Our target is a bacterial dehydratase of the MaoC family. The site combines an exposed strand edge, a neighbouring patch of hydrophobic helical surface, and loops rich in aspartate.

Here is the target sequence: MTEILITDDDLAWVGRELEFVSDVVTESQVRQFVAATDDYHPAYDGESADELGIEHIAPPMLYYGITRPWVGLDGYADDGTVLHQRPLVGTGQAMGGTLSVEWIRPLHVGDRLRGVRTLASLEEKQGSRMRFALAVWNTEYRDQNGELVIREQYEQILF

And here is our starting point, a 91-residue minibinder: MFRFKFGDGLIINPKLKIPKDSEWPLRILRQFVGYTILEALGEDPLLKQAAAFVLKLGRKVKSIEVEIEEDDEENTITVSVTFEFEPKEES

A model of the two together, with the target as the first chain:
Amino acid sequence: MTEILITDDDLAWVGRELEFVSDVVTESQVRQFVAATDDYHPAYDGESADELGIEHIAPPMLYYGITRPWVGLDGYADDGTVLHQRPLVGTGQAMGGTLSVEWIRPLHVGDRLRGVRTLASLEEKQGSRMRFALAVWNTEYRDQNGELVIREQYEQILF
Amino acid sequence: MFRFKFGDGLIINPKLKIPKDSEWPLRILRQFVGYTILEALGEDPLLKQAAAFVLKLGRKVKSIEVEIEEDDEENTITVSVTFEFEPKEES
Repeated sequence: MTEILITDDDLAWVGRELEFVSDVVTESQVRQFVAATDDYHPAYDGESADELGIEHIAPPMLYYGITRPWVGLDGYADDGTVLHQRPLVGTGQAMGGTLSVEWIRPLHVGDRLRGVRTLASLEEKQGSRMRFALAVWNTEYRDQNGELVIREQYEQILF
Repeated sequence: MFRFKFGDGLIINPKLKIPKDSEWPLRILRQFVGYTILEALGEDPLLKQAAAFVLKLGRKVKSIEVEIEEDDEENTITVSVTFEFEPKEES
């Protein structure tokens, strides 16, 4: 008889929503991101975009930096991960995860994103060396008008 | 986040997968790589959580590897950034 990997307490996470609200996207954030990543494009500067007649947008990956939990040091585990963001399956360790992202529309200066992250599934899988739980997280980021901007899926291996 | 503990070492392997028909797919991958490297070095471009991460992790980056893979059946492209960290410093 094998031990239970995914407990009832773990399964209680399925369907649970975690909510994140970003700061408003600012030109200062865009300038910092562009300079730091060395990813210049005239679309990222409002004046340049206007002169060229192209849409003024924020860099696509800026959302990733501004939708993080705002916690102090006591909100982090010793391995640098944020506490209380997932079920502690098995030994409580995590591996993964592929982040899959789709932009419904570009992010713009002035947007404020509300992300709702839901644990869509938590299923035991048999790996080559061990059983593990595959957690699939879906997040939808909506602007201040409730319009979908970004959809992401994150796969996480728990063991 | 993909983590392996190996003796006293640690490996973290963030991955980003996007549709190949995304607008500016290679630029998006470049942004992800740049952001995750800066984050791992404590140089978060938005200055929010880099210090907390570095203080809690307590490890220096030993190596960084970047791999790009395409999947024609899924019509996706994925970048993987692999960080190998030294053991925690004693100080």

The structures and outcomes we discuss are computed, so treat them as plausible predictions that no experiment has checked.

The binder pairs its second strand with the target's Leu99 and Val101. Its first helix lies across the target's Met61, and its second reaches Tyr76. Each design is compared with the parent sequence, the best so far. Replaced residues are always the binder's, and the partners they touch are the target's.

We begin with A52H and L57P in the second helix, where Ala52 rests on Tyr76 and Leu57 grazes Asp78. In the model, the pair leaves the binder about as sticky as before. His52 meets Leu73 instead, and Pro57 has no lasting partner. Neither original contact seems essential here.

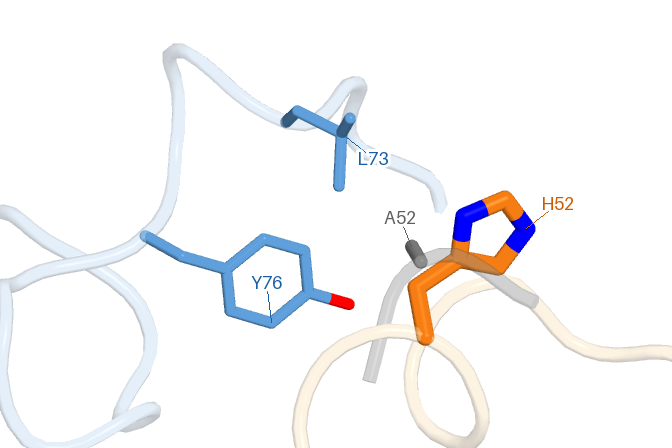
A52H beside the target's Leu73 and Tyr76, with the old side chain gray, the new one orange and target residues blue. Throughout, dashed lines are the polar contacts of just the one model drawn; some don't hold up in repeat predictions, and the text doesn't count them.

Next come R3V, G34K and F53R. Arg3 forms a salt bridge with Asp79, Gly34 skims Thr37, and Phe53 lies on Gly80. Given these replacements, the variant is expected to surpass the parent sequence in binding, and we keep them all. Val3 pairs its backbone with Met95, while Lys34 and Arg53 hydrogen-bond to the backbones of Thr37 and Gly80. Long, basic side chains can reach exposed carbonyls, which may help, though the credit cannot be divided.

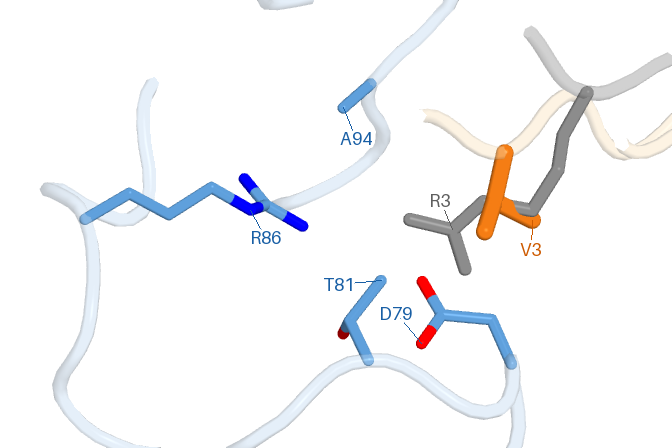
R3V with the target's Asp79, Thr81, Arg86 and Ala94.

Now consider L16H, L47F and L55F. Leu16 nestles among Met61, Leu99 and Val101; Leu47 has no regular partner, and Leu55 brushes Leu73. This variant's engagement with the target likely fades sharply. No reliable binding arrangement emerges. A polar histidine in that greasy patch is a plausible cause.

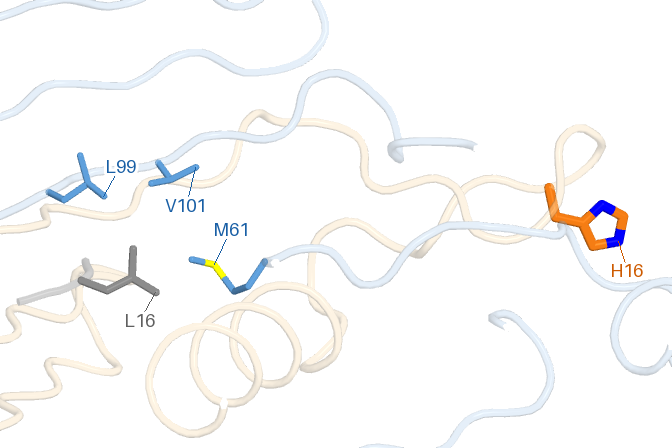
L16H, overlaid on the earlier pose, with the target's Met61, Leu99 and Val101.

The next design combines V3R, L16W and Q49L. Val3 touches Asp79 and Met95, Leu16 occupies its hydrophobic patch, and Gln49 leans on Tyr76. Together, the replacements render the modelled binder far less sticky. Its position becomes uncertain. Arg3 was accommodated at the start, so suspicion falls more on tryptophan's bulk.

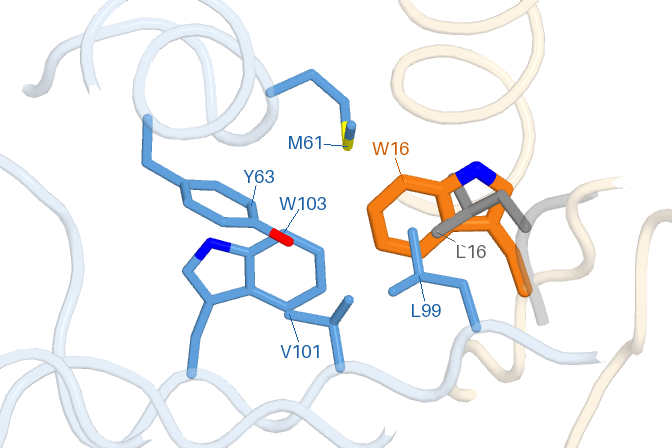
L16W among the target's Met61, Tyr63, Leu99, Val101 and Trp103.

Take V3E, P19W and Y35V. Val3 sits against Asp79, Pro19 grazes Val101, and Tyr35 covers Phe33, Tyr64 and Gly65. We expect this variant to fall far short of the parent sequence in binding. Without a dependable pose we can only guess: glutamate may repel Asp79, tryptophan may crowd the strand, and valine may leave a gap.

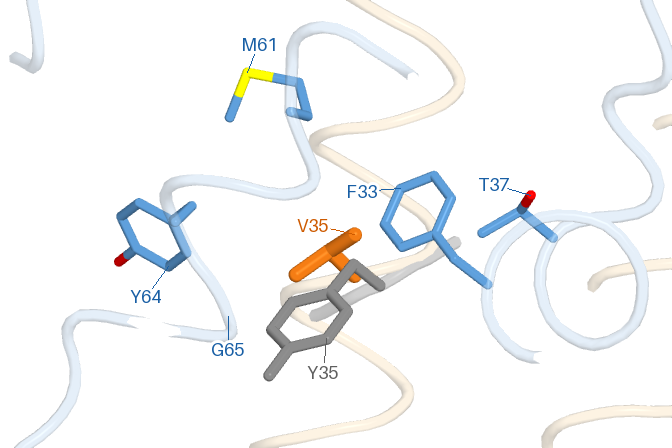
Y35V with the target's Phe33, Thr37, Met61, Tyr64 and Gly65.

We turn to W24M, Q31V and L55V. Trp24 contacts His41, Tyr44 and Ile57; Gln31 hydrogen-bonds to Asp39, Tyr44 and the Met61 backbone; Leu55 brushes Leu73. Engagement likely remains steady, and the parent sequence stays. Met24 retains His41, Val31 fits against Phe33 and Met61, and Val55 meets Leu73. Nonpolar contact, plus a new salt bridge from the binder's Lys34 to Asp38, may offset the lost hydrogen bonds.

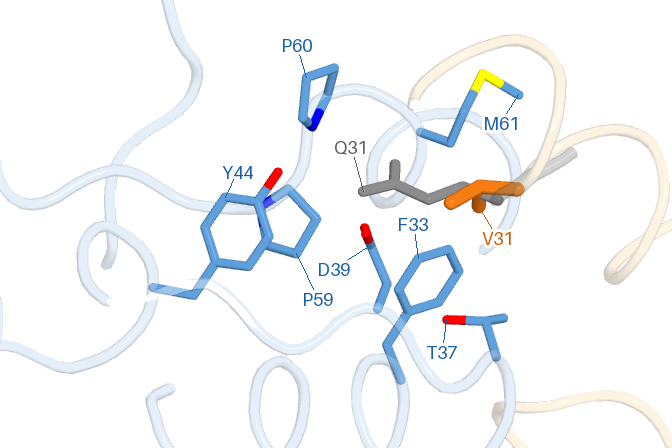
Q31V among the target's Phe33, Thr37, Asp39, Tyr44, Pro59, Pro60 and Met61.

Next are F4I, I28Y and K48A. Phe4 touches Met95 and Phe159, Ile28 sits among Pro60, Met61 and Trp103, and Lys48 lies along Trp70. The model makes this binder much less sticky. Ile4 loses Phe159, Tyr28 loses Met61, and Ala48 loses its hold on Trp70. Tyrosine may be too large for a recess that suits isoleucine.

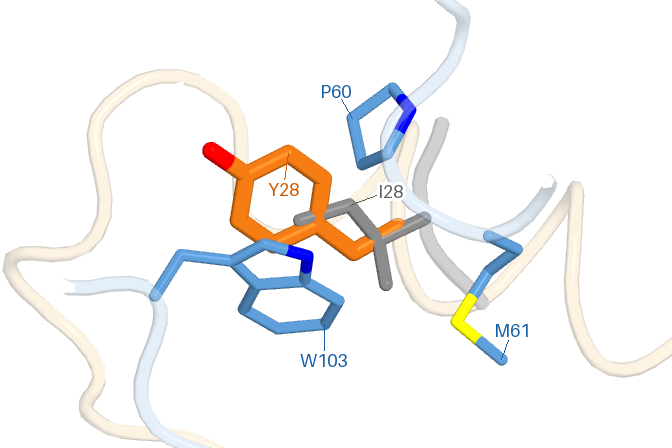
I28Y with the target's Pro60, Met61 and Trp103.

R27F and K34L both alter the first helix. Arg27 forms a salt bridge with Asp39 and bonds to the Tyr40 backbone, while Lys34 bonds to the Thr37 backbone. Given this pair, predicted binding falls well below that of the parent sequence. Phe27 and Leu34 still touch His41 and Thr37, but the polar links vanish. This acidic rim probably prefers positive hydrogen-bond donors.

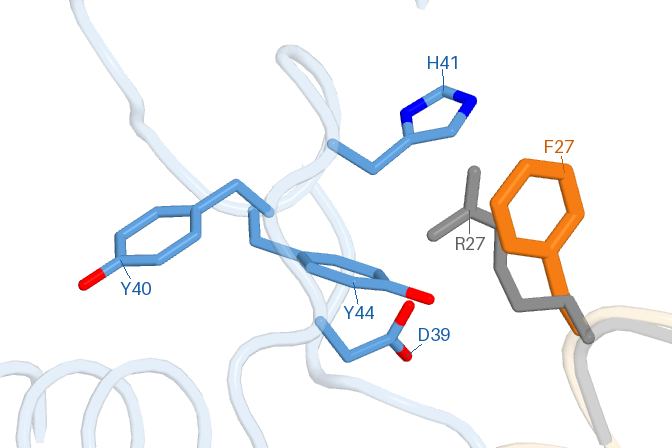
R27F with the target's Asp39, Tyr40, His41 and Tyr44.

Now take K15I and Q49S. Lys15 pairs its backbone with Leu99, and Gln49 leans on Tyr76. Engagement likely intensifies, and this becomes the parent sequence. Ile15 preserves the pairing and adds contact with Gly97 and Thr98, while Ser49 hydrogen-bonds to Tyr76. Isoleucine favors strands, and serine offers a short-range polar link; either could contribute.

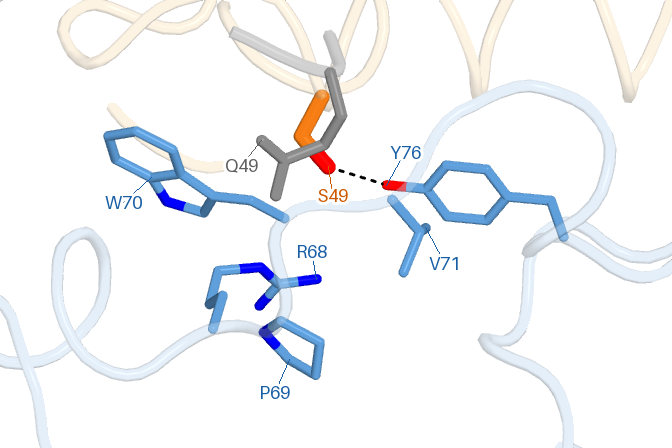
Q49S with the target's Arg68, Pro69, Trp70, Val71 and Tyr76.

The following design carries F4Y, F32V and K56E. Phe4 touches Met95 and Phe159, Phe32 lies on Met61 and Tyr64, and Lys56 bonds to the backbones of Leu73 and Tyr76. These replacements leave the binder far less sticky in the model. No trustworthy pose is found. Valine covers less surface, and glutamate cannot donate hydrogen bonds to carbonyls, so several losses may coincide.

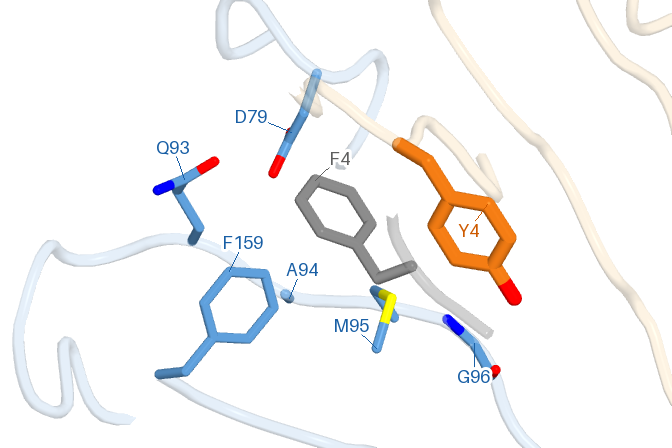
F4Y, overlaid on the earlier pose, with the target's Asp79, Gln93, Ala94, Met95, Gly96 and Phe159.

Consider I15K, S22D and R53F. Ile15 touches Gly97 and Thr98, Ser22 has no steady partner, and Arg53 lies on Tyr76 while bonding to Gly80. The variant is expected to bind less well than the parent sequence. Lys15 gives up Gly97, Phe53 loses the hydrogen bond, and Asp22 only grazes Trp103. Undoing earlier replacements may explain the decline, although the aspartate confounds that reading.

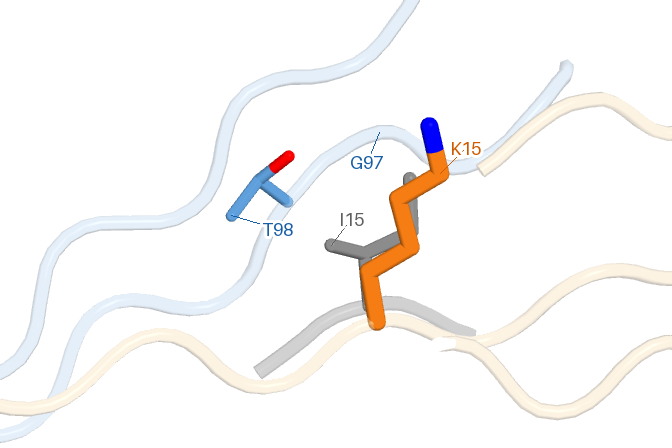
I15K with the target's Gly97 and Thr98.

Then come K17L, P19A and L57R. Lys17 pairs with Leu99 and Val101 and lies across Thr98 and Ser100; Pro19 skims Val101; Leu57 rests on Asp79 and Gly80. Engagement likely drops steeply. The model cannot place the binder with confidence. Leucine could keep the backbone pairing, so the contacts offer no clear explanation.

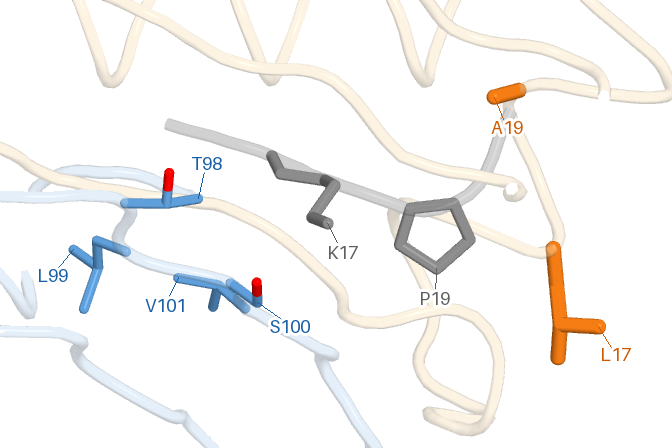
K17L and P19A, overlaid on the earlier pose, with the target's Thr98, Leu99, Ser100 and Val101.

Next we have F2Y, F4L and L57T. Both phenylalanines touch Met95, Phe4 also reaches Phe159, and Leu57 rests on Asp79 and Gly80. The modelled binder becomes less sticky. Tyr2 adds Gly96, but Leu4 loses Phe159 and Thr57 hardly reaches its loop. The smaller side chains may simply cover too little.

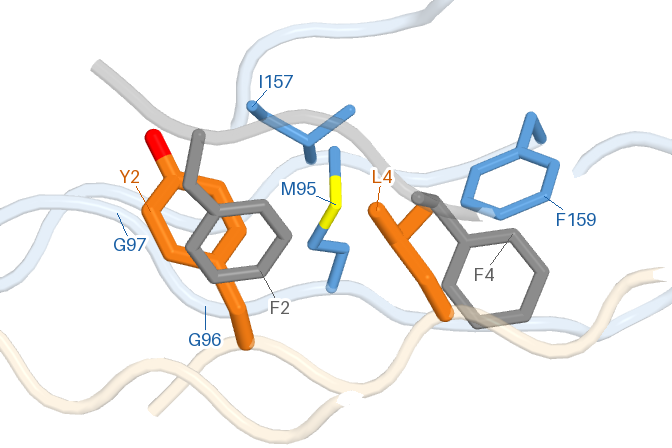
F2Y and F4L, with the old binder overlaid on the new pose, beside the target's Met95, Gly96, Gly97, Ile157 and Phe159.

R27E, I28V and E39D return us to the first helix. Arg27 and Glu39 form salt bridges with Asp39 and Arg68, respectively, and Ile28 sits among Pro60, Met61 and Trp103. We expect binding to fall short of the parent sequence's. Val28 keeps its partners, but both bridges disappear. Glu27 presumably repels the target's Asp39, while the binder's new aspartate seems too short to reach Arg68.

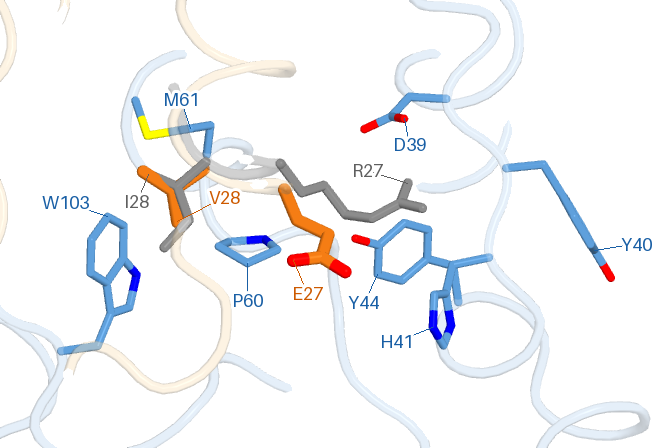
I28V and R27E with the target's Asp39, Tyr40, His41, Tyr44, Pro60, Met61 and Trp103.

Now for I12N and P19W. Ile12 only brushes Asp79, and Pro19 only brushes Val101. Engagement likely weakens dramatically. No convincing pose remains. Such light contacts do not explain the loss; the replacements may disturb the binder's own fold.

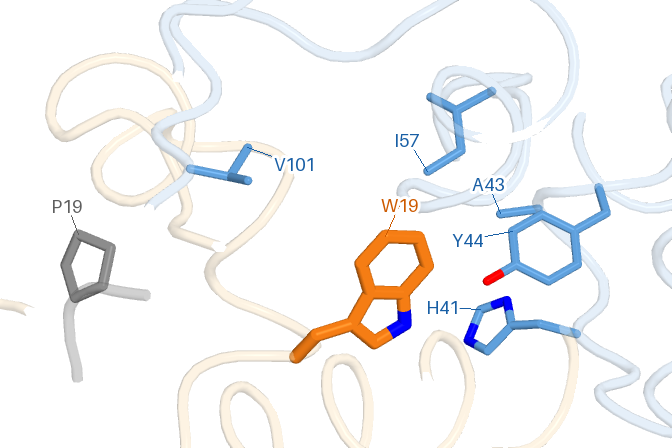
P19W, overlaid on the earlier pose, with the target's His41, Ala43, Tyr44, Ile57 and Val101.

Another design joins F2H, L16F and A52K. Phe2 touches Met95, Leu16 fills its hydrophobic patch, and Ala52 lies against Gly72 and Tyr76. The prediction is a much less sticky binder. Its placement is again unreliable. Every ring tried at position 16 has accompanied such a loss, suggesting a tight space, though none was tested alone.

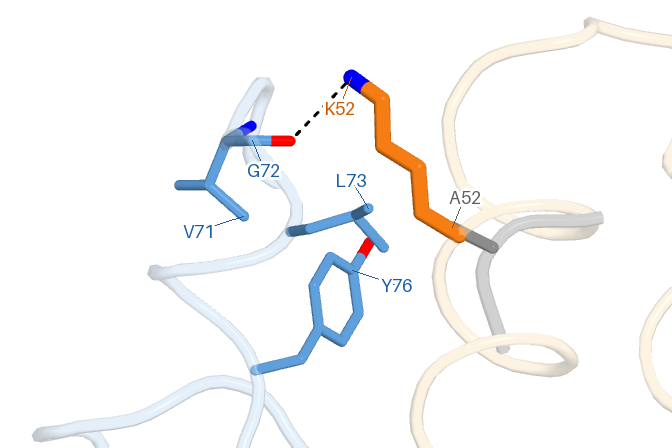
A52K with the target's Val71, Gly72, Leu73 and Tyr76.

We move to I18V, S22Q and L57I. Ile18 touches Trp103, Ser22 has no steady partner, and Leu57 rests on Asp79 and Gly80. This variant is expected to outdo the parent sequence in binding, and it takes over that role. Val18 recedes, Gln22 lies against Trp103 and bonds to its backbone, and Ile57 keeps the loop contacts. The binder's Lys48 also gains bonds to the backbones of Gly65, Ile66 and Arg68. Glutamine's longer reach is a plausible contributor.

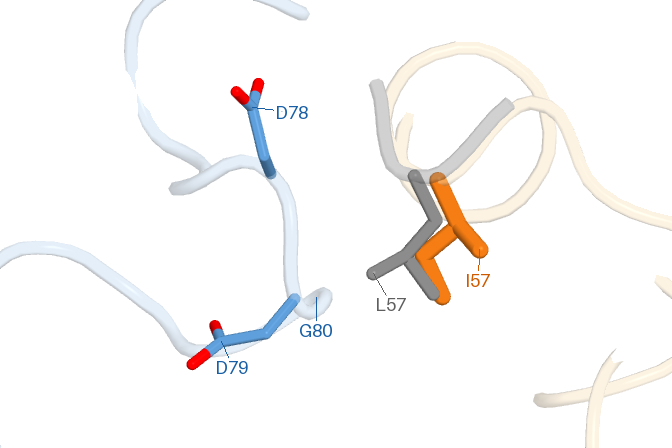
L57I with the target's Asp78, Asp79 and Gly80.

Consider E23P, L55E and I68V. Glu23 and Ile68 have no lasting target contact, and Leu55 brushes Leu73. Engagement likely holds steady, so the parent sequence stays. Glu55 lies against Leu73, while Pro23 and Val68 remain uninvolved. The binder's Lys48 loses its bonds to the target's backbone, suggesting that they are dispensable.

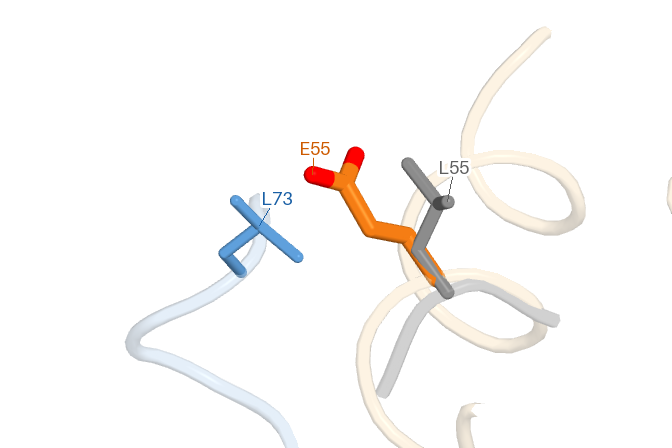
L55E beside the target's Leu73.

The best design overall therefore carries R3V, K15I, I18V, S22Q, G34K, Q49S, F53R and L57I. It has a confidently modelled interface and is predicted to bind far better than our starting point.

Here is its sequence: MFVFKFGDGLIINPILKVPKDQEWPLRILRQFVKYTILEALGEDPLLKSAAARVLKIGRKVKSIEVEIEEDDEENTITVSVTFEFEPKEES

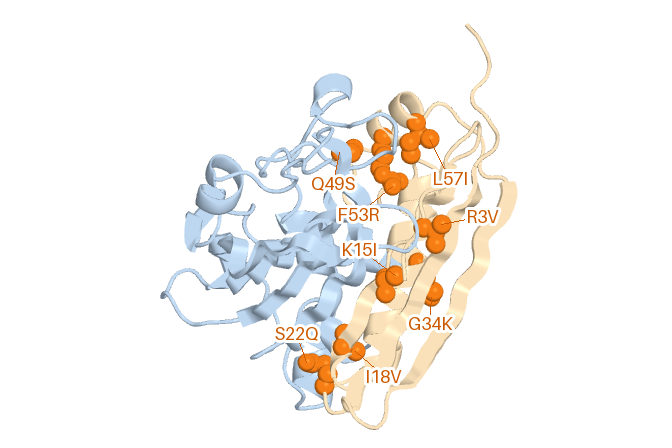
The final complex, with the target pale blue, the binder pale orange and side chains that differ from the start shown as orange spheres.

So what does this target want? Since replacements always came in groups, individual preferences are inferences. The predictions favor a binder strand, at positions 15 to 17, paired with the target's Leu99 and Val101, with isoleucine at 15 and leucine at 16. They favor an aliphatic residue at 28 and aromatics at 32 and 35 over the target's Met61 and Tyr64 region, and phenylalanines at 2 and 4 against its Met95.

Around that core, they favor the binder's Arg27 and Lys34 at the acidic rim, and Glu39 opposite the target's Arg68. Hydrogen-bond donors suit position 22, by the target's Trp103, and positions 49, 53 and 56, along its loop around Tyr76. Positions 24, 31 and 55 appear more forgiving. The predictions argue against rings at 16 or 28, tryptophan at 19, loss of the positive charge at 27, and acidic side chains facing the target's aspartates.